# Side-chain edits in a minibinder against a VapC family toxin

The target is a bacterial VapC family toxin from a type II toxin-antitoxin system.

Target sequence: MRLLLDTHVYLWVRADSDRLPLRFREAIADPRNMKFISSLSTAEIAVKRAVGKLDFDGPMHRPLVELGFDELSFSHEHARVLDSLPLKHRDPFDRMLIAQAIAEGLTLVTVDAKFSQYDVSLLPSV

Starting binder sequence: MKNYSPRRQRQIRRARKVRRAAARTLLDLSERAADTGTATDAQIKRGVAVVVATEARLEDLRA

Modelled complex:
Amino acid sequence: MRLLLDTHVYLWVRADSDRLPLRFREAIADPRNMKFISSLSTAEIAVKRAVGKLDFDGPMHRPLVELGFDELSFSHEHARVLDSLPLKHRDPFDRMLIAQAIAEGLTLVTVDAKFSQYDVSLLPSV
Amino acid sequence: MKNYSPRRQRQIRRARKVRRAAARTLLDLSERAADTGTATDAQIKRGVAVVVATEARLEDLRA
């Protein structure tokens, strides 16, 4: 599988958190799976740290490589898919992440039930 | 724990200030997009790119 983690799941991986569902942990640990983190998640983490809402500290890029993640930049092709998504009053980071997953054929790894409202591949949490 | 020269320490402090400013700009854009629709997807994309660049700069300085 080609997995795209949302920000919360990535932070749980970084923290080795018990809140990470077992099915997600198993899929992320499986060396047959490609694992991606979006530059949108890097930006979201940086925002939360800078305004004091997240106490996660440390570099963003070096641990990605060490954990076997590829960073996925937001491209012009992703922007074209974003323009075709339903215009709802939702978090712009969520909409952009969905556009990336659709454009790249990725399976989203998230516990947020709101993503099931879109035509996007989701990894079952149970 | 790294020992940085006084010049490098000043560069790191400036880079942190730049990152905070970029992060605040992106936060304001995302809130405007969610609350009033007065920020465009293109503005959010640019704000993300700036924040990512400031994060990369700071990581290079601290390497």

All structures and binding effects described here are computed predictions, and nothing has been measured.

## 1. E55R

The starting design is our first reference. On its second helix, E55 forms a salt bridge with target R49 and rests against target M60. The edit E55R is predicted to be damaging, and the variant has no reliable placement on the target. Reversing the charge probably turns an attraction to R49 into a repulsion.

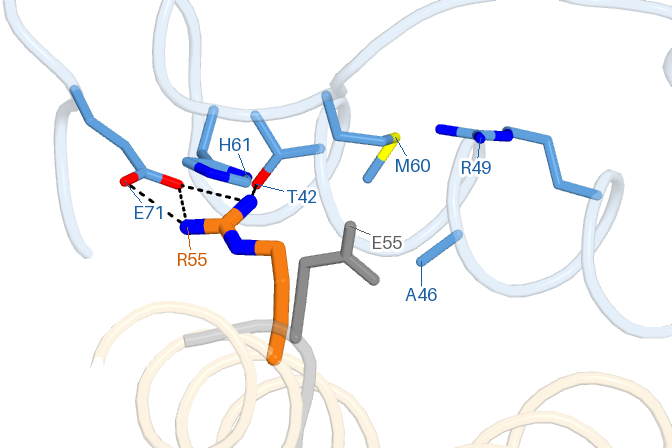
Binder edit E55R near target R49 and M60, with the old side chain gray, the new one orange and target residues blue. Dashes in these pictures mark polar contacts in a single prediction; the text goes by what most predictions agree on, which may be fewer bonds.

## 2. E55H

E55H replaces the same glutamate, beside target R49 and M60, with a mostly uncharged ring. The calculation disfavors it and finds no convincing bound arrangement. Histidine cannot supply the salt bridge, which suggests that the negative charge itself matters here.

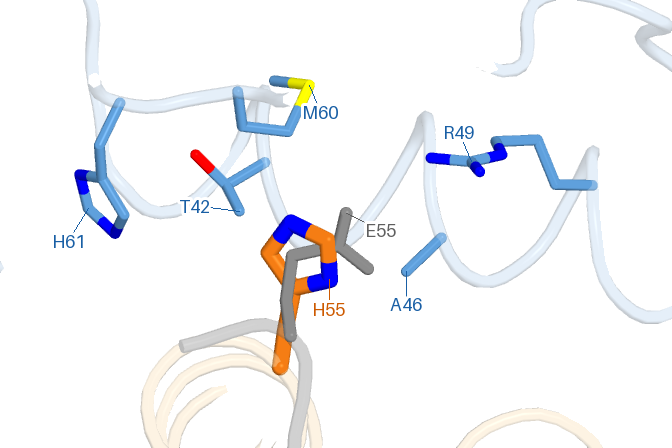
Binder edit E55H with target T42, R49 and M60.

## 3. S30Y and A56D

S30Y changes a first-helix serine that grazes target P92 and F93, while A56D changes a second-helix alanine just within reach of target H61. Together they are predicted to be severely deleterious. The resulting complex is too uncertain to read. Tyrosine could crowd the interface, or aspartate could be an unwelcome charge, but the two effects cannot be separated.

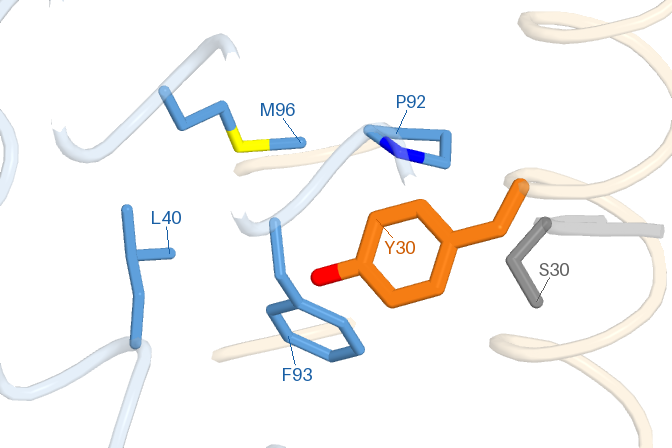
Binder edit S30Y with target L40, P92, F93 and M96.

## 4. L26Y

Binder L26, on the first helix, sits against target V47 and F93. Enlarging it with L26Y is predicted to be harmful, and no dependable pose emerges. A rigid ring with a polar tip may fit this hydrophobic spot less well than leucine.

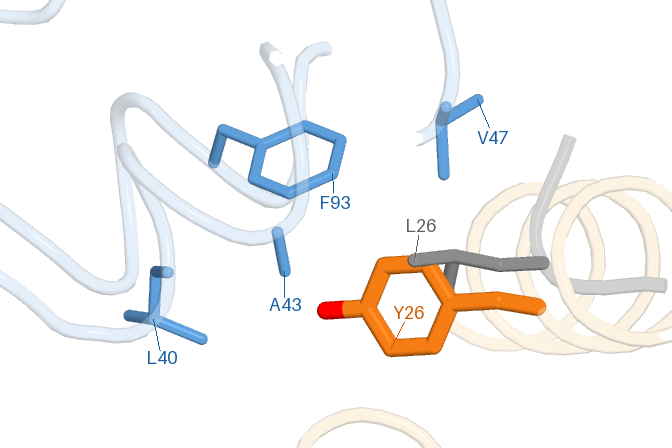
Binder edit L26Y with target L40, A43, V47 and F93.

## 5. E59R

Near the end of the second helix, binder E59 lies against target P59 and H61, hydrogen bonding to H61 and to the backbone of target H61 and R62. E59R is disfavored by the calculation, which cannot place the variant with confidence. A carboxylate accepts hydrogen bonds from backbone amides, and arginine, a donor, probably cannot take over that job.

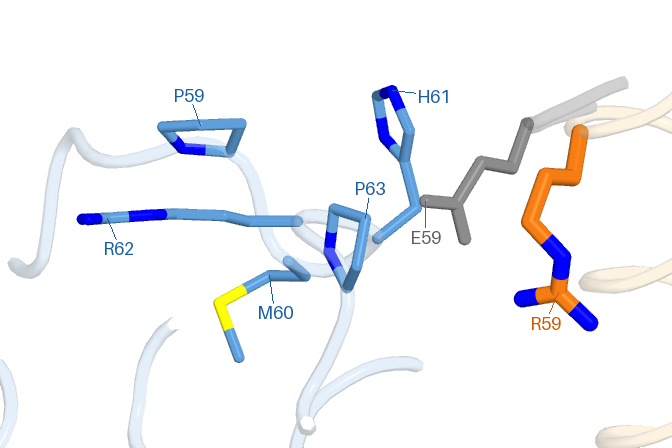
Binder edit E59R beside the target stretch from P59 to P63.

## 6. R20V

R20V shortens a first-helix arginine that only brushes target A50. The edit is predicted to be neutral and is not carried forward. Valine makes no persistent contact with the target, and there was apparently little to lose.

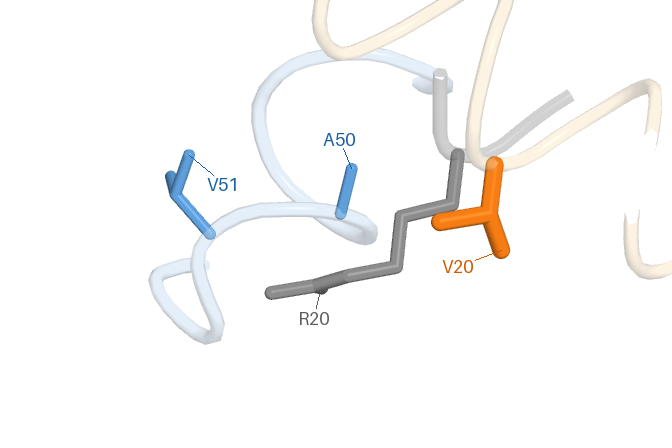
Binder edit R20V with target A50 and V51.

## 7. D41E

Binder D41, early in the second helix, touches target L82 and pairs with target R95, but also lies near the like charge of target D83. D41E adds one methylene and is predicted to be deleterious. There is no trustworthy pose to inspect, though the longer side chain may put its charge in a poorer position between R95 and D83.

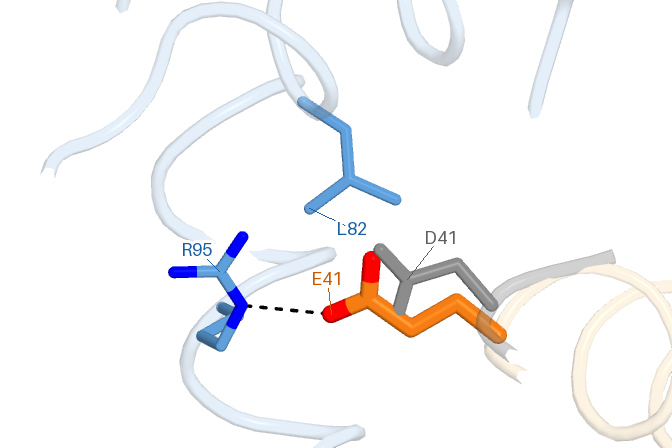
Binder edit D41E with target L82 and R95.

## 8. L26A and E55M

L26A trims the leucine that meets target V47 and F93, and E55M replaces the glutamate that meets target R49 and M60. The calculation strongly disfavors the pair and leaves the binding mode unresolved. Giving up hydrophobic packing and a salt bridge at once is a plausible cause, with each edit's share unknown.

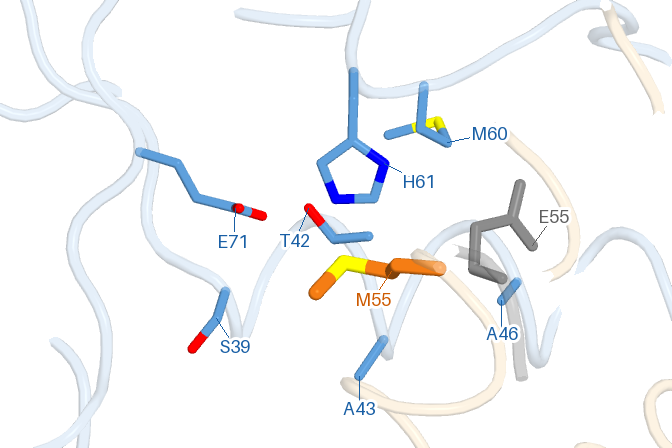
Binder edit E55M, superimposed on the reference pose, with target T42, A46 and M60.

## 9. A33I

Binder A33, late in the first helix, rests on target P92. A33I is predicted to be damaging, so the starting design remains the reference. The variant does not dock convincingly. Isoleucine branches right beside the backbone, and bulk at that point may be hard to fit against the proline.

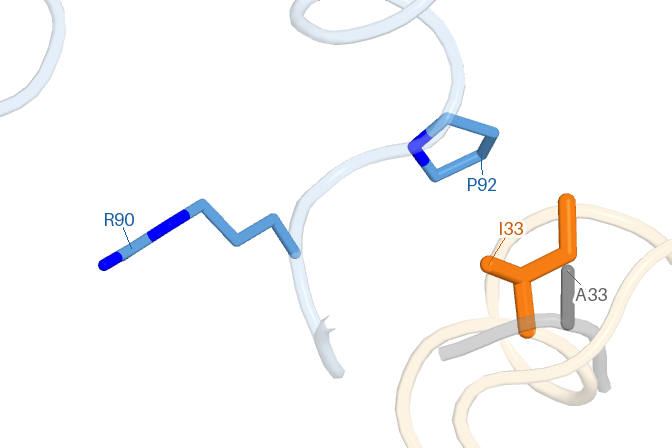
Binder edit A33I, superimposed on the reference pose, with target R90 and P92.

## 10. A34R

The neighboring binder residue, A34, has no lasting contact with the target. A34R is predicted to be advantageous, and this variant becomes the reference. The backbone of R34 hydrogen bonds to target R90, and elsewhere binder R19 gains a salt bridge with target D57. Neither contact uses the new side chain directly, so the edit may work partly by adjusting how the helix sits.

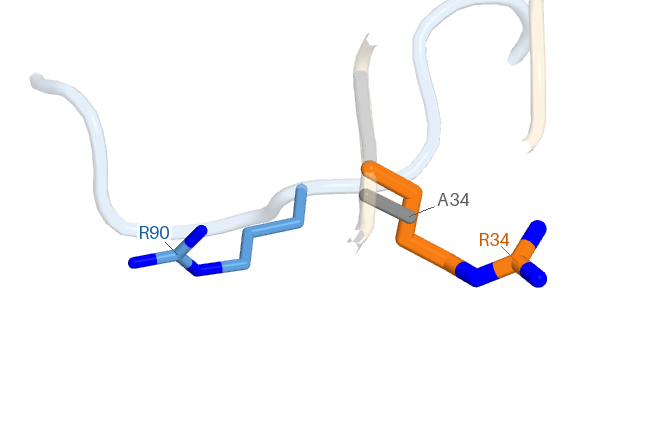
Binder edit A34R with target R90.

## 11. L27Y

L27Y puts an aromatic ring in place of a first-helix leucine that contacts target V47. The calculation favors it, and Y27 joins R34 in the reference. Tyrosine keeps the V47 contact and extends to target V51, one helical turn along. Covering both valines probably buries more hydrophobic surface.

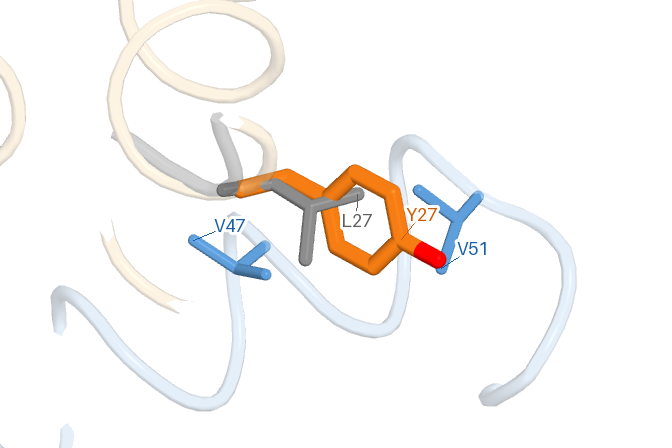
Binder edit L27Y with target V47 and V51.

## 12. Y27F

Y27F removes the hydroxyl from the ring lying across target V47 and V51. This is predicted to be harmless but brings no gain, so the reference keeps tyrosine. Phenylalanine covers the same valines, which points to the ring as the useful part.

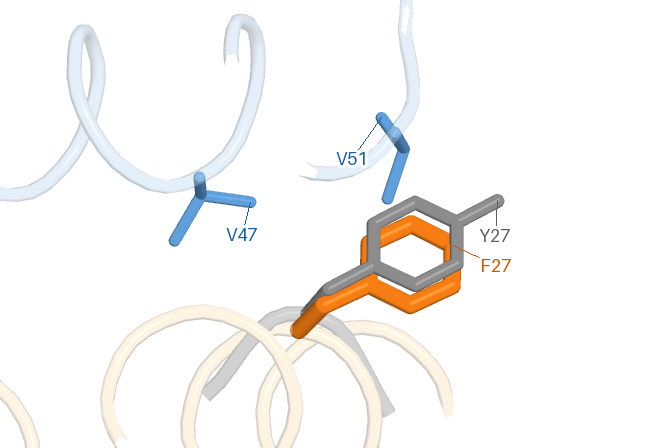
Binder edit Y27F with target V47 and V51.

## 13. R34M

In the current reference, binder R34 lies along target D91 and P92 and forms a salt bridge with D91. R34M is predicted to be tolerated, with essentially no change, and arginine stays. Methionine packs against both residues without the charge pair. A long side chain lying on this loop may therefore matter more than the salt bridge.

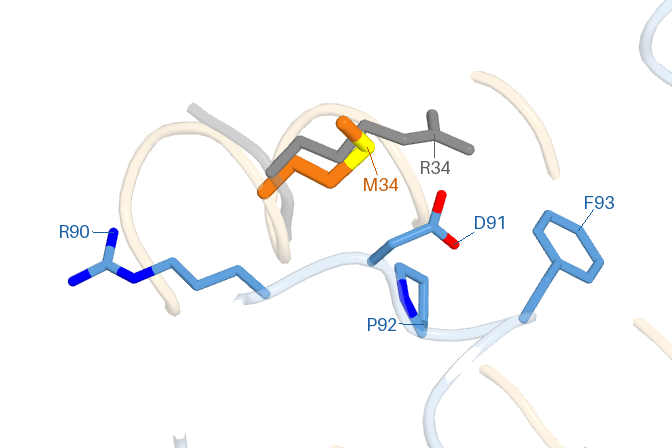
Binder edit R34M with target R90, D91, P92 and F93.

## 14. L26M

L26M is a conservative exchange at the leucine facing target V47 and F93. It is predicted to be harmful. Methionine reaches the same two residues, and binder R62 even gains a hydrogen bond to the backbone of target D57, so the contacts do not explain the result. Taken with the tyrosine and alanine variants, it suggests a preference for leucine's particular shape.

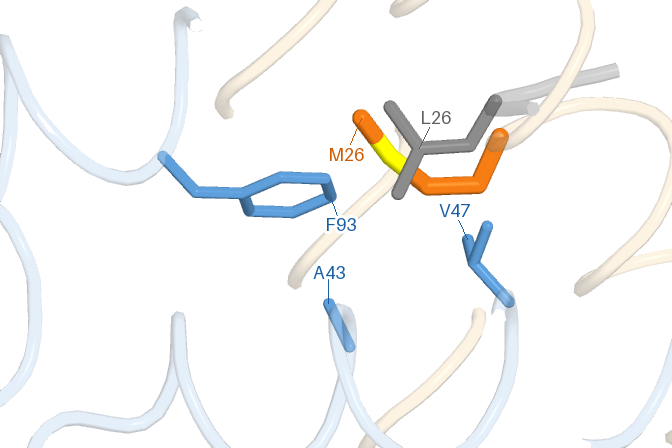
Binder edit L26M with target A43, V47 and F93.

## 15. A33Y and A56R

A33Y enlarges the alanine on target P92, and A56R enlarges the one that skims target H61. The combination is predicted to be beneficial, and both edits enter the reference. Y33 packs against target R90, P92 and R95, hydrogen bonding to R95 and, through its own backbone, to R90. R56 leans on H61, while binder D35 loses a backbone hydrogen bond to R90. Unlike isoleucine, tyrosine carries its bulk away from the backbone, which may suit this spot. Either edit, or both, could account for the gain.

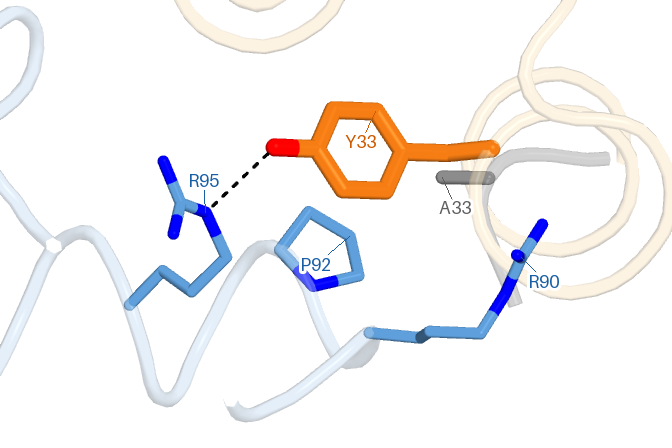
Binder edit A33Y with target R90, P92 and R95.

## 16. R20D and Y27L

R20D reverses a charge at the fringe of target A50, and Y27L removes the ring from target V47 and V51. This variant is disfavored by the calculation. D20 remains marginal, and L27 reaches only V47. Binder A23 gains contact with target V47, while binder V52 loses target T42. The lost ring is the likelier cause, given the earlier result for L27Y alone, but aspartate may contribute.

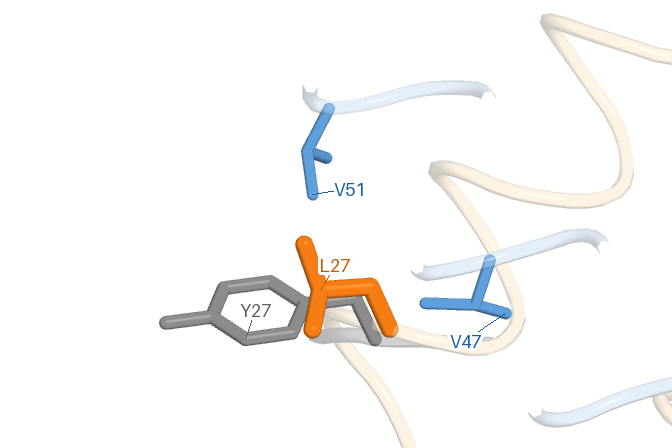
Binder edit Y27L with target V47 and V51.

## 17. D41L

Binder D41 still touches target L82 near target D83, although in this reference it no longer pairs with target R95. D41L is predicted to be neutral and is not kept. Leucine retains the L82 contact and removes the like-charge pairing. Binder R34 trades its salt bridge with target D91 for packing against target R90, and binder R62 gains a salt bridge to target D57 and a hydrogen bond to its backbone. These changes may cancel out. Position 41 seems able to do without a charge here, even though a misplaced one may cost something.

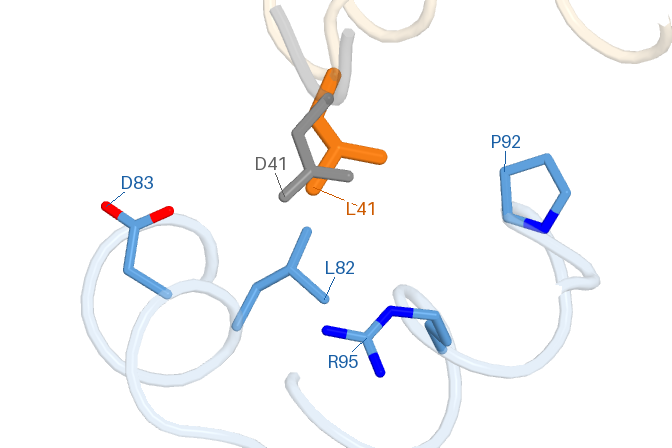
Binder edit D41L with target L82, D83, P92 and R95.

## 18. E59I

E59I replaces the glutamate that rests on target P59 and H61 and now hydrogen bonds to the backbone of target M60, H61 and R62. The edit is predicted to be deleterious. Isoleucine keeps only the packing against H61. Farther away, binder R19 loses its salt bridge with target D57, and binder V52 and E55 lose contact with target T42 and M60, respectively. As with E59R, the missing carboxylate is the likely cause, and it may help seat the whole binder.

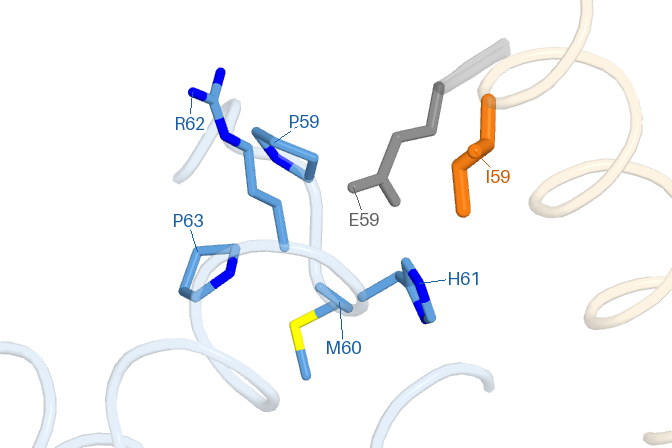
Binder edit E59I beside the target stretch from P59 to P63.

## 19. R24L

Binder R24, on the first helix, makes only glancing contact with target A50 and V51. R24L is predicted to be helpful and is carried forward. Leucine settles against A50, probably because a compact hydrophobic group suits this nonpolar patch better than a flexible, charged one.

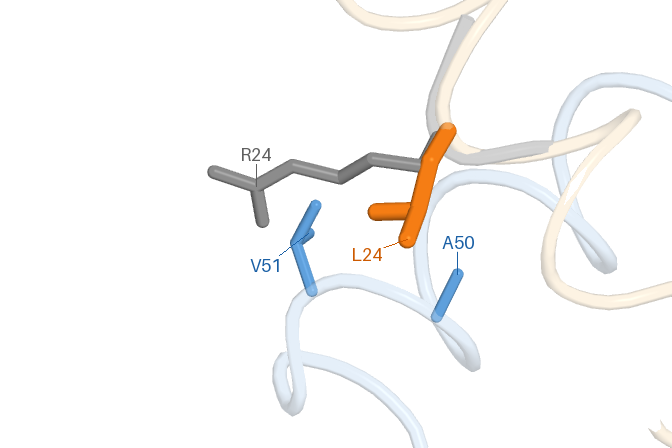
Binder edit R24L with target A50 and V51.

## The final design

The best design overall is variant 19, which carries R24L, L27Y, A33Y, A34R and A56R. The calculation strongly favors it over the start and models its interface with confidence.

Final binder sequence: MKNYSPRRQRQIRRARKVRRAAALTLYDLSERYRDTGTATDAQIKRGVAVVVATERRLEDLRA

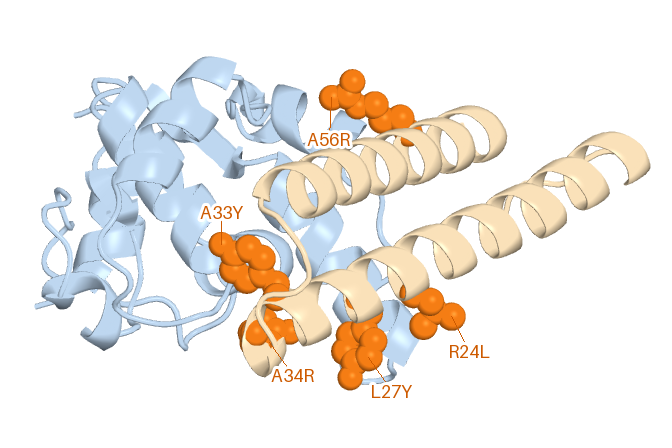
The whole final complex, with the target pale blue, the binder pale orange and side chains that differ from the start as orange spheres.

## What this target wants from a binder

On the first helix, the predictions favor hydrophobic cover for target V47, A50, V51 and F93: leucine at binder positions 24 and 26, and tyrosine or phenylalanine at 27. For the target segment from R90 to R95, they favor a long side chain at binder position 34, either arginine or methionine. Binder Y33 is favored there too, though only assessed together with R56, which forms a salt bridge with target E71 in the final model.

On the second helix, the predictions favor keeping two glutamates, E55 for target R49 and E59 for the target backbone from M60 to R62. Binder I44, V48, V51 and V52 supply hydrophobic packing, and first-helix R16 and R19 pair with target D57, although no variant tests these positions. Binder positions 20 and 41 allow some freedom, accepting valine and leucine, respectively.

The predictions argue against removing the carboxylate at binder position 55 or 59, replacing L26 even with methionine, placing isoleucine at 33, lengthening D41 to glutamate, or combining S30Y with A56D.